Substitutions in a minibinder against a DUF1828 domain-containing protein

The target is a DUF1828 domain-containing protein from Aeromonadaceae, possibly a single domain of it. Nothing here rests on measured binding; every structure and every outcome is predicted.

Target sequence: MLNRQCDYVLTGESPVHAHIVVNPTGWLEVEIAERGQCFVAELDKVFFRRGEQGMQLVCECAARQVSLSLESQDAFELYRMIDDARQELECLMCDL

Starting design, a minibinder of 63 residues: SPEEEEIDEFRQAYRIVKEALEESGSKEEVIERLEEAAEGDPFFAELLKDIFESLIAEIEEQQ

Computed backbone of the complex, before any changes:
Amino acid sequence: MLNRQCDYVLTGESPVHAHIVVNPTGWLEVEIAERGQCFVAELDKVFFRRGEQGMQLVCECAARQVSLSLESQDAFELYRMIDDARQELECLMCDL
Amino acid sequence: SPEEEEIDEFRQAYRIVKEALEESGSKEEVIERLEEAAEGDPFFAELLKDIFESLIAEIEEQQ
Repeated sequence: MLNRQCDYVLTGESPVHAHIVVNPTGWLEVEIAERGQCFVAELDKVFFRRGEQGMQLVCECAARQVSLSLESQDAFELYRMIDDARQELECLMCDL
Repeated sequence: SPEEEEIDEFRQAYRIVKEALEESGSKEEVIERLEEAAEGDPFFAELLKDIFESLIAEIEEQQ
């Protein structure tokens, strides 16, 4: 199983960079260097919703939500990676 | 789950585009179906269009 990695410029007041790893064992790993922020979320606990100028990735981490604003094409690329990883995980769980 | 499909903007839109691709015999039919599904919602119309164009570009790259 291979991790998928991507780098996006988040939209908003200040452009910051997000390094995102889609871990096929069921995790999304996010690092935003400009903010010193790192977190992980379960792939089943993330989703996309409308933002003001594109899409938001919403991550439900423990008892809070973290939202990342992305241009629509970046968000769709990430959605595809997440959806593919979810499907791979479901297939592996069925084979076990 | 059904709840994730209803909340996630891409899951619903992606399903609509995939169904249109499967049920249509031409690109023009797909476009007509997507315009109908958008029902005058400009954000949703653009989302459907972006997904459609991304999927077509991938198919063309693999050919």

The design meets the target mainly through helices 2 and 4. Binder Phe10 sits among target Phe48, Met55, Ala75, Phe76 and Tyr79, while binder Tyr14, Ile51 and Ser54 gather around Phe76 on a target helix. Binder Ile7, Asp8 and Glu9 run alongside a target strand, the last two hydrogen bonding to its backbone at Phe48. Binder Phe43 rests against target Arg50 and Met55. Salt bridges join binder Glu9 and Asp41 to target Arg50, and binder Glu58 to target Arg80. Each trial makes one substitution in the binder, starting from the best design so far.

1. The substitution p.Ser54Gln lengthens a helix 4 residue that hydrogen bonds to target Gln73 and lies against target Phe76. Following this change, the complex is predicted to be about equally stable. Glutamine keeps the contact with the ring but loses the hydrogen bond, which suggests that this bond is dispensable. The starting design stays in place.

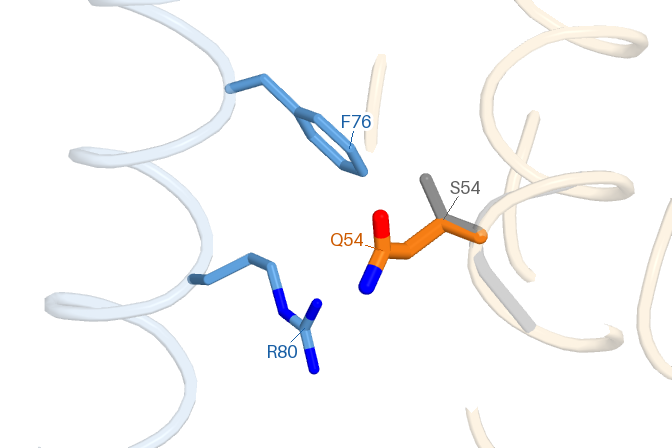
Close-up of p.Ser54Gln with the old binder laid onto the new pose, showing the old side chain in gray, the new one in orange, and target Phe76 and Arg80 in blue. Only one of the repeated predictions is pictured each time, with dashes for its possible hydrogen bonds; the discussion ignores those that don't recur across predictions.

2. With p.Ser54Ile, the same serine beside target Gln73 and Phe76 becomes branched and nonpolar. If this substitution were made, binding would be expected to improve. Isoleucine packs against both target residues, and the nonpolar contact plausibly outweighs the lost hydrogen bond. Ile54 is carried forward.

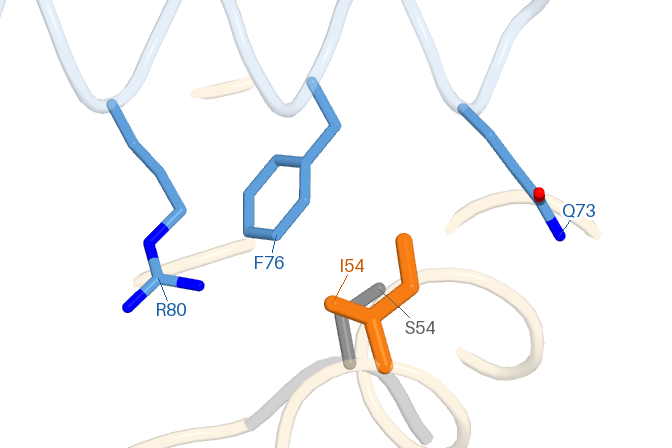
Close-up of p.Ser54Ile with target Gln73, Phe76 and Arg80.

3. Next, p.Ile54Leu exchanges the isoleucine resting on target Gln73 and Phe76 for its isomer. As for this substitution, the binder ends up binding worse in the prediction. It cannot be placed reliably on the target, so there are no new contacts to interpret. Leucine branches farther from the backbone, which suggests that shape matters here beyond hydrophobicity alone. Ile54 stays.

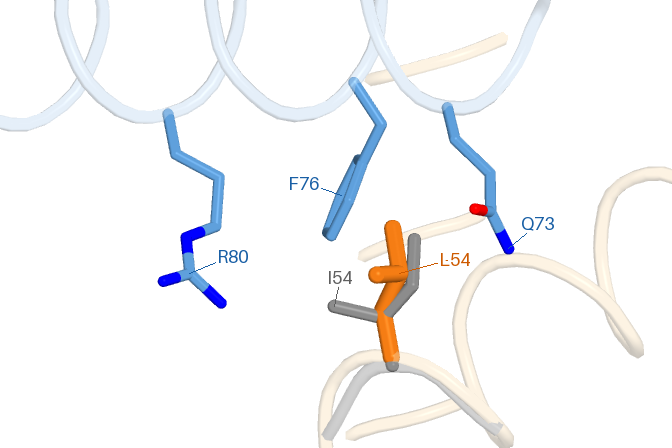
Close-up of p.Ile54Leu with target Gln73, Phe76 and Arg80.

4. In helix 2, p.Arg11Ala removes a positive charge that lies close to another, on target Arg86. The substitution may render the binder less potent in predicted binding than the best design so far. Alanine only grazes target Tyr79, and target Phe48 loses both its hydrogen bond with binder Asp8 and its packing with binder Glu9. The long arginine may help position this stretch, a benefit that could exceed any repulsion. Arg11 is retained.

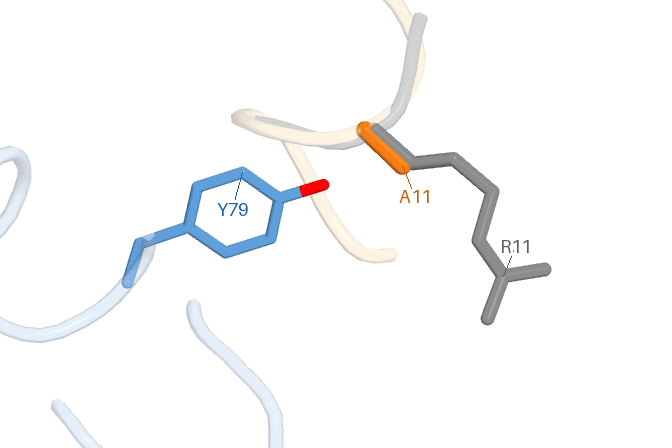
Close-up of p.Arg11Ala with target Tyr79.

5. The substitution p.Ile51Ser puts a small polar residue in helix 4, where isoleucine leans on target Phe76. From what the model says, it likely diminishes binding greatly. No dependable arrangement of the complex emerges. A reasonable inference is that serine strips away nonpolar cover that the target's ring needs. Ile51 is retained.

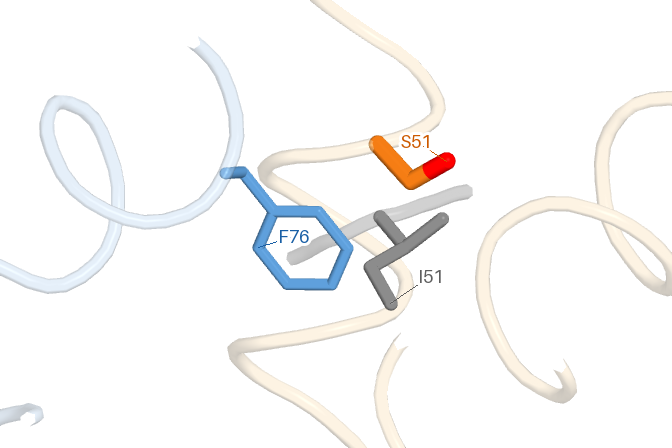
Close-up of p.Ile51Ser with target Phe76.

6. In helix 2, p.Phe10Met replaces the ring surrounded by target Phe48, Met55, Ala75, Phe76 and Tyr79. In the prediction, this mutant looks like a large improvement. Methionine touches the same residues, but its flexible chain may fit among them more comfortably and let its neighbors settle. Binder Glu9 gains a hydrogen bond to the backbone of target Arg50 while giving up packing against target Phe48 and Met55. Binder Arg11 now meets target Tyr79, and binder Phe43 reaches target Gly54. Met10 is carried forward.

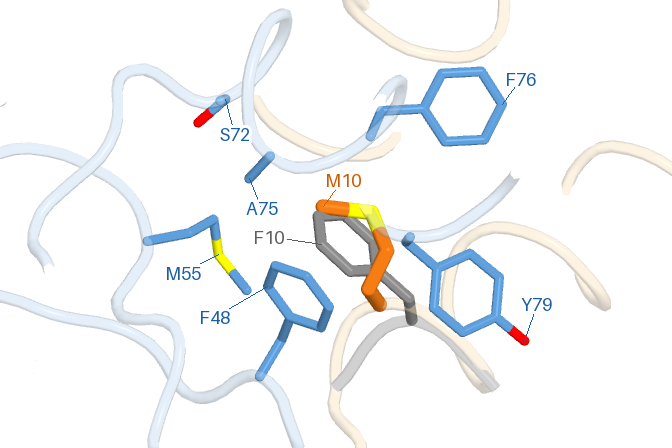
Close-up of p.Phe10Met with target Phe48, Met55, Ser72, Ala75, Phe76 and Tyr79.

7. The substitution p.Asp8Trp enlarges a loop residue that touches target Phe47 and Phe48 and hydrogen bonds to the latter's backbone. Following it, the modelled complex is about as stable as before. Tryptophan finds no lasting contact, binder Glu9 loses its hydrogen bonds to the target backbone, and binder Arg11 leaves target Tyr79. New contacts may compensate: binder Tyr14 meets target Arg80, and binder Glu53 hydrogen bonds to target Gln73. Asp8 stays.

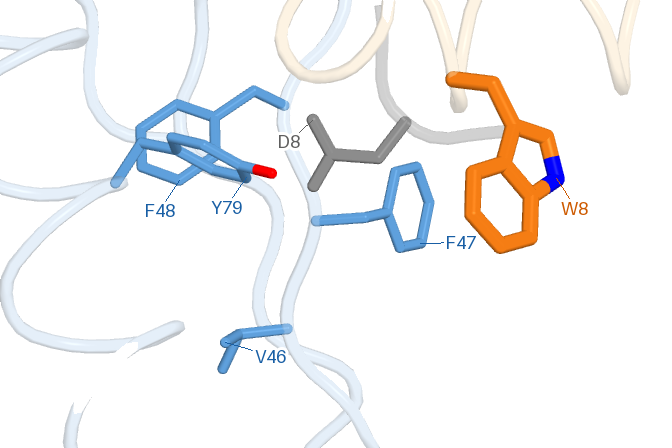
Close-up of p.Asp8Trp with target Val46, Phe47, Phe48 and Tyr79.

8. At the start of helix 1, p.Pro2Asn changes a residue with no persistent target contact. If this substitution were made, predicted binding would probably be much the same. Asparagine does not engage the target either, which likely explains the result. Pro2 stays.

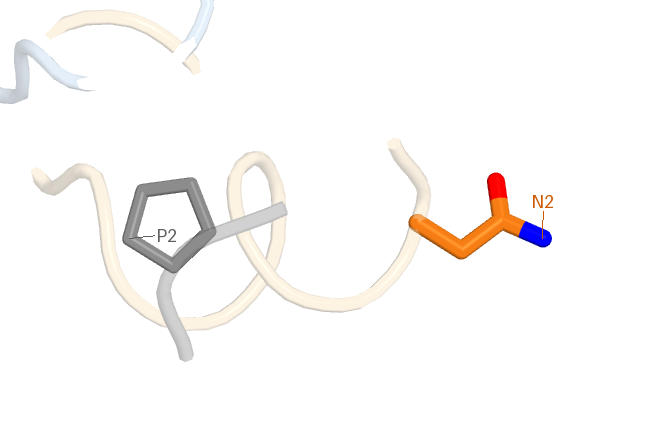
Close-up of p.Pro2Asn with the old binder laid onto the new pose and no target residue near enough to draw.

9. With p.Met10Thr, a short, partly polar residue replaces the methionine lodged among target Phe48, Met55, Ala75, Phe76 and Tyr79. The binder ends up with far worse computed binding, and its position on the target becomes uncertain. Threonine probably cannot fill a nonpolar space that both methionine and phenylalanine occupy, and it is also less suited to a helix. Met10 is retained.

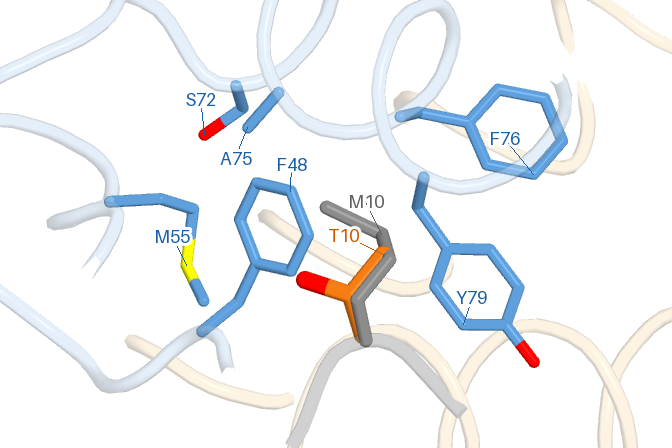
Close-up of p.Met10Thr with target Phe48, Met55, Ser72, Ala75, Phe76 and Tyr79.

10. In helix 4, p.Leu47Glu introduces a charge where leucine lies against target Met55. The prediction is that this may render the binder far less potent at binding than the best design so far. Glutamate hydrogen bonds to target Ser72 instead, while binder Asp8 and Glu9 lose their bonds to the backbone of target Phe48 and Arg50, respectively. The new bond apparently cannot repay these losses and the cost of a charge beside nonpolar surface. Leu47 stays.

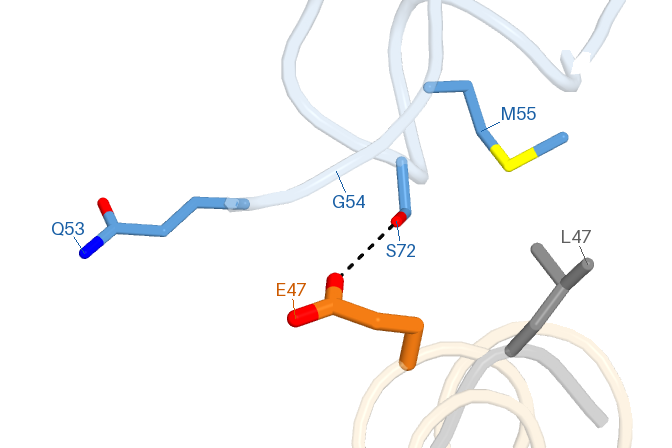
Close-up of p.Leu47Glu with target Gln53, Gly54, Met55 and Ser72.

11. The substitution p.Leu21Ile alters the branching of a helix 2 residue that makes no regular contact with the target. According to the model, it likely has little or no effect on binding. Isoleucine also stays out of the interface, and the binder seems to accommodate either shape. Leu21 is retained.

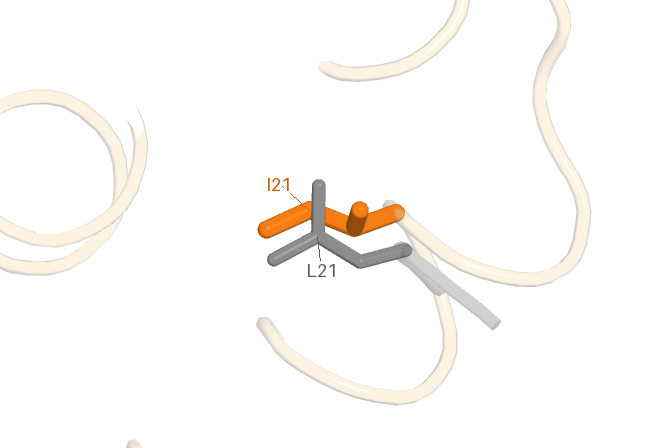
Close-up of p.Leu21Ile, with no target residue near enough to draw.

12. In helix 1, p.Ile7Arg replaces a residue that touches target Phe47 in the starting design but has no lasting contact in the best design so far. This mutant looks like an improvement in predicted binding. Arginine lies against target Phe47 and forms a salt bridge with target Glu60. Its long chain probably supplies the packing while bringing a positive tip within reach of the acid. Arg7 is carried forward.

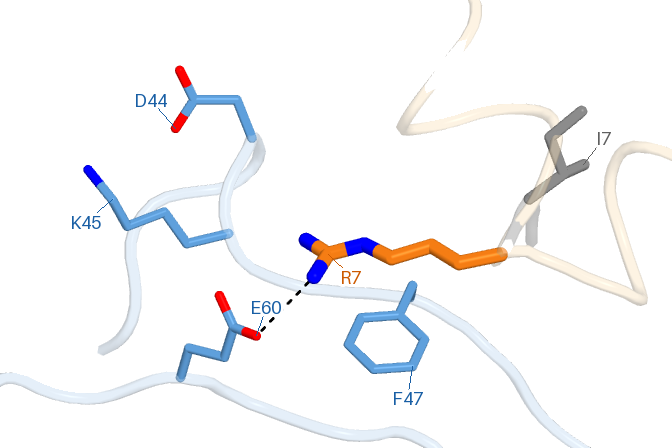
Close-up of p.Ile7Arg with target Asp44, Lys45, Phe47 and Glu60.

13. Near the end of helix 4, p.Glu61Ala removes a charge that has no consistent partner on the target. Following the substitution, the computed stability of the complex is about the same. Alanine has no partner either, so this position seems to contribute little to the interface. Glu61 stays.

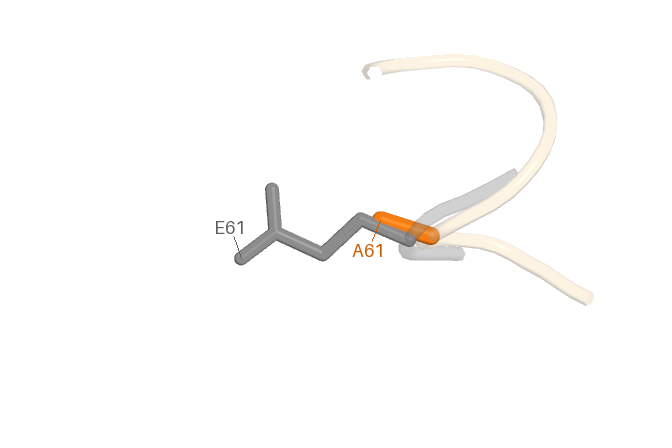
Close-up of p.Glu61Ala, with no target residue near enough to draw.

14. The substitution p.Leu55Ala shortens a helix 4 side chain that rests on target Phe76. If it were made, binding would probably be compromised, the model predicts. Alanine no longer holds any contact with the target. Because alanine suits helices well, lost packing against the ring is a likelier cause than a weakened helix. Leu55 is retained.

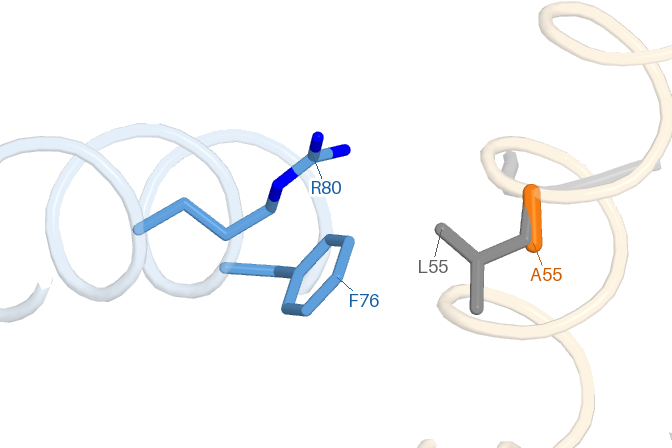
Close-up of p.Leu55Ala with target Phe76 and Arg80.

15. With p.Asp8Tyr, an aromatic residue replaces the loop aspartate that contacts target Phe47 and bonds to the backbone of target Phe48. In the model, the binder ends up binding about as well as before. Tyrosine makes no stable contact, and binder Glu9 loses its hydrogen bonds to the target backbone and its packing with target Arg49. Binder Glu6, Tyr14 and Asp50 pick up target Arg49, Arg80 and Gln73, respectively, perhaps balancing the loss. Asp8 stays.

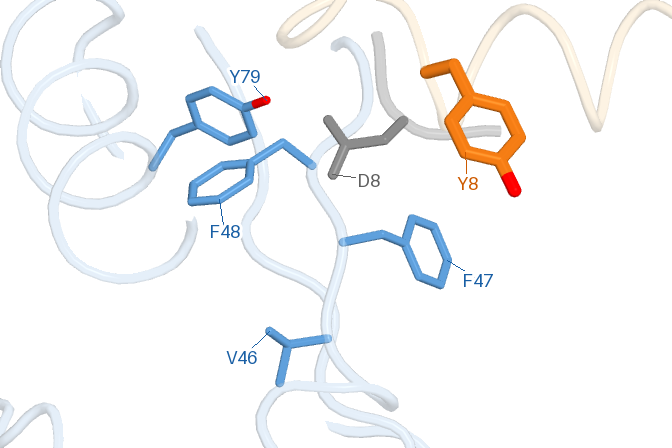
Close-up of p.Asp8Tyr with target Val46, Phe47, Phe48 and Tyr79.

16. In helix 4, p.Asp50Ile swaps an acid that just brushes target Ser72 for a nonpolar residue. This may render the binder more potent in predicted binding than the best design so far. Isoleucine makes only glancing contact with target Ser72 and Gln73, so the contacts do not explain the gain. Removing a charge from the edge of the interface is one possible cause. Ile50 is carried forward.

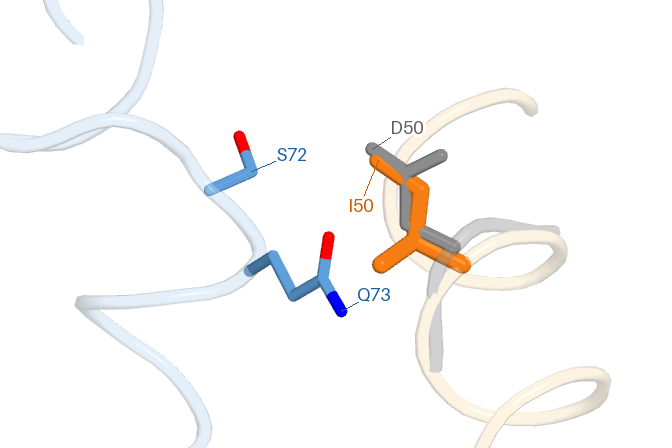
Close-up of p.Asp50Ile with target Ser72 and Gln73.

17. The substitution p.Asp8Gln puts a longer, neutral side chain where aspartate touches target Phe47 and hydrogen bonds to target Phe48. From what the model says, it likely leaves binding about unchanged. Glutamine does not settle on the target, and binder Glu9 again loses its bonds to the target backbone and its contact with target Arg49. Binder Glu6, Tyr14 and Ile50 gain packing with target Arg49, Arg80 and Ser72, respectively, which may offset this. Asp8 stays.

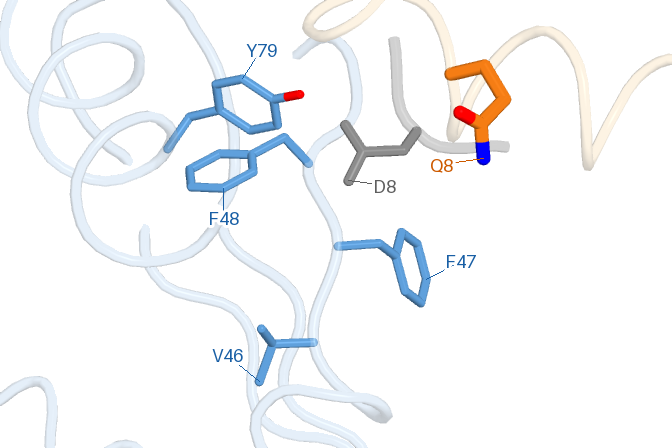
Close-up of p.Asp8Gln with target Val46, Phe47, Phe48 and Tyr79.

18. This trial repeats p.Asp8Tyr, now with binder Ile50 present, again replacing the aspartate held against target Phe47 and Phe48. Frankly, the mutant looks like a wash in the prediction. Tyrosine has no lasting partner, and the contacts gained and lost elsewhere match those seen with glutamine. The shift therefore seems to follow from removing aspartate, more than from the choice of replacement. Asp8 is retained.

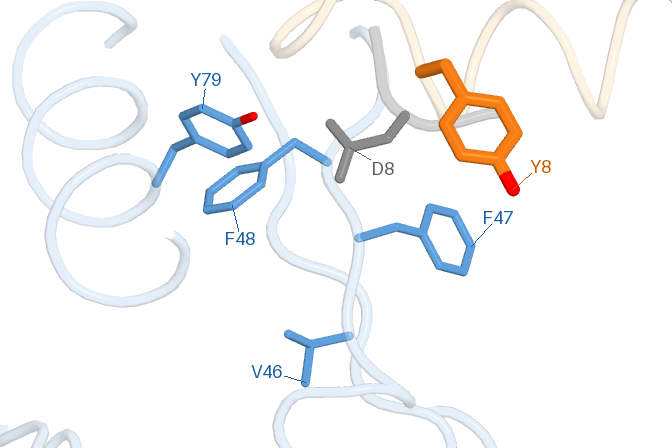
Close-up of p.Asp8Tyr with target Val46, Phe47, Phe48 and Tyr79.

The best design overall combines p.Ile7Arg, p.Phe10Met, p.Asp50Ile and p.Ser54Ile. It is predicted to bind far better than the starting design, and its interface is modelled with confidence.

Final sequence: SPEEEERDEMRQAYRIVKEALEESGSKEEVIERLEEAAEGDPFFAELLKIIFEILIAEIEEQQ

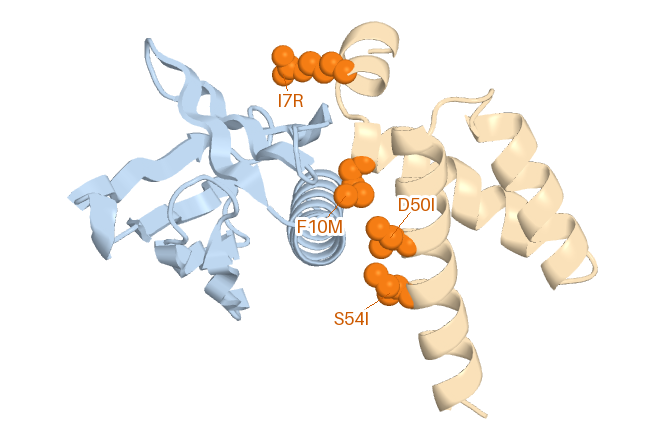
The whole final complex, with the target in pale blue, the binder in pale orange and the side chains that differ from the start as orange spheres.

Against this target, the predictions favor a well-fitted nonpolar center. Binder position 10, among target Phe48, Met55, Ala75, Phe76 and Tyr79, does much better with methionine than with either phenylalanine or threonine. Along binder helix 4, the favored residues are Leu47 against target Met55, and Ile51, Ile54 and Leu55 around target Phe76, which binder Tyr14 also covers. Isoleucine is preferred to aspartate at binder position 50, for reasons that remain unclear.

Around that center, the predictions favor binder Arg7, which reaches target Phe47 and Glu60, and binder Arg11 over alanine despite the nearby target Arg86. Binder Glu9 and Asp41 pair with target Arg50, and binder Glu58 with target Arg80, though no trial substitutes these acids. Binder Asp8 supports hydrogen bonding to the target strand, yet its replacements fare about equally as other contacts form. The substitutions tried away from the interface, at binder positions 2, 21 and 61, make little difference.

The changes to avoid in the binder, as far as the predictions go, are short side chains at positions 10, 11, 51 and 55, glutamate at position 47, and leucine in place of isoleucine at position 54, however conservative that exchange appears.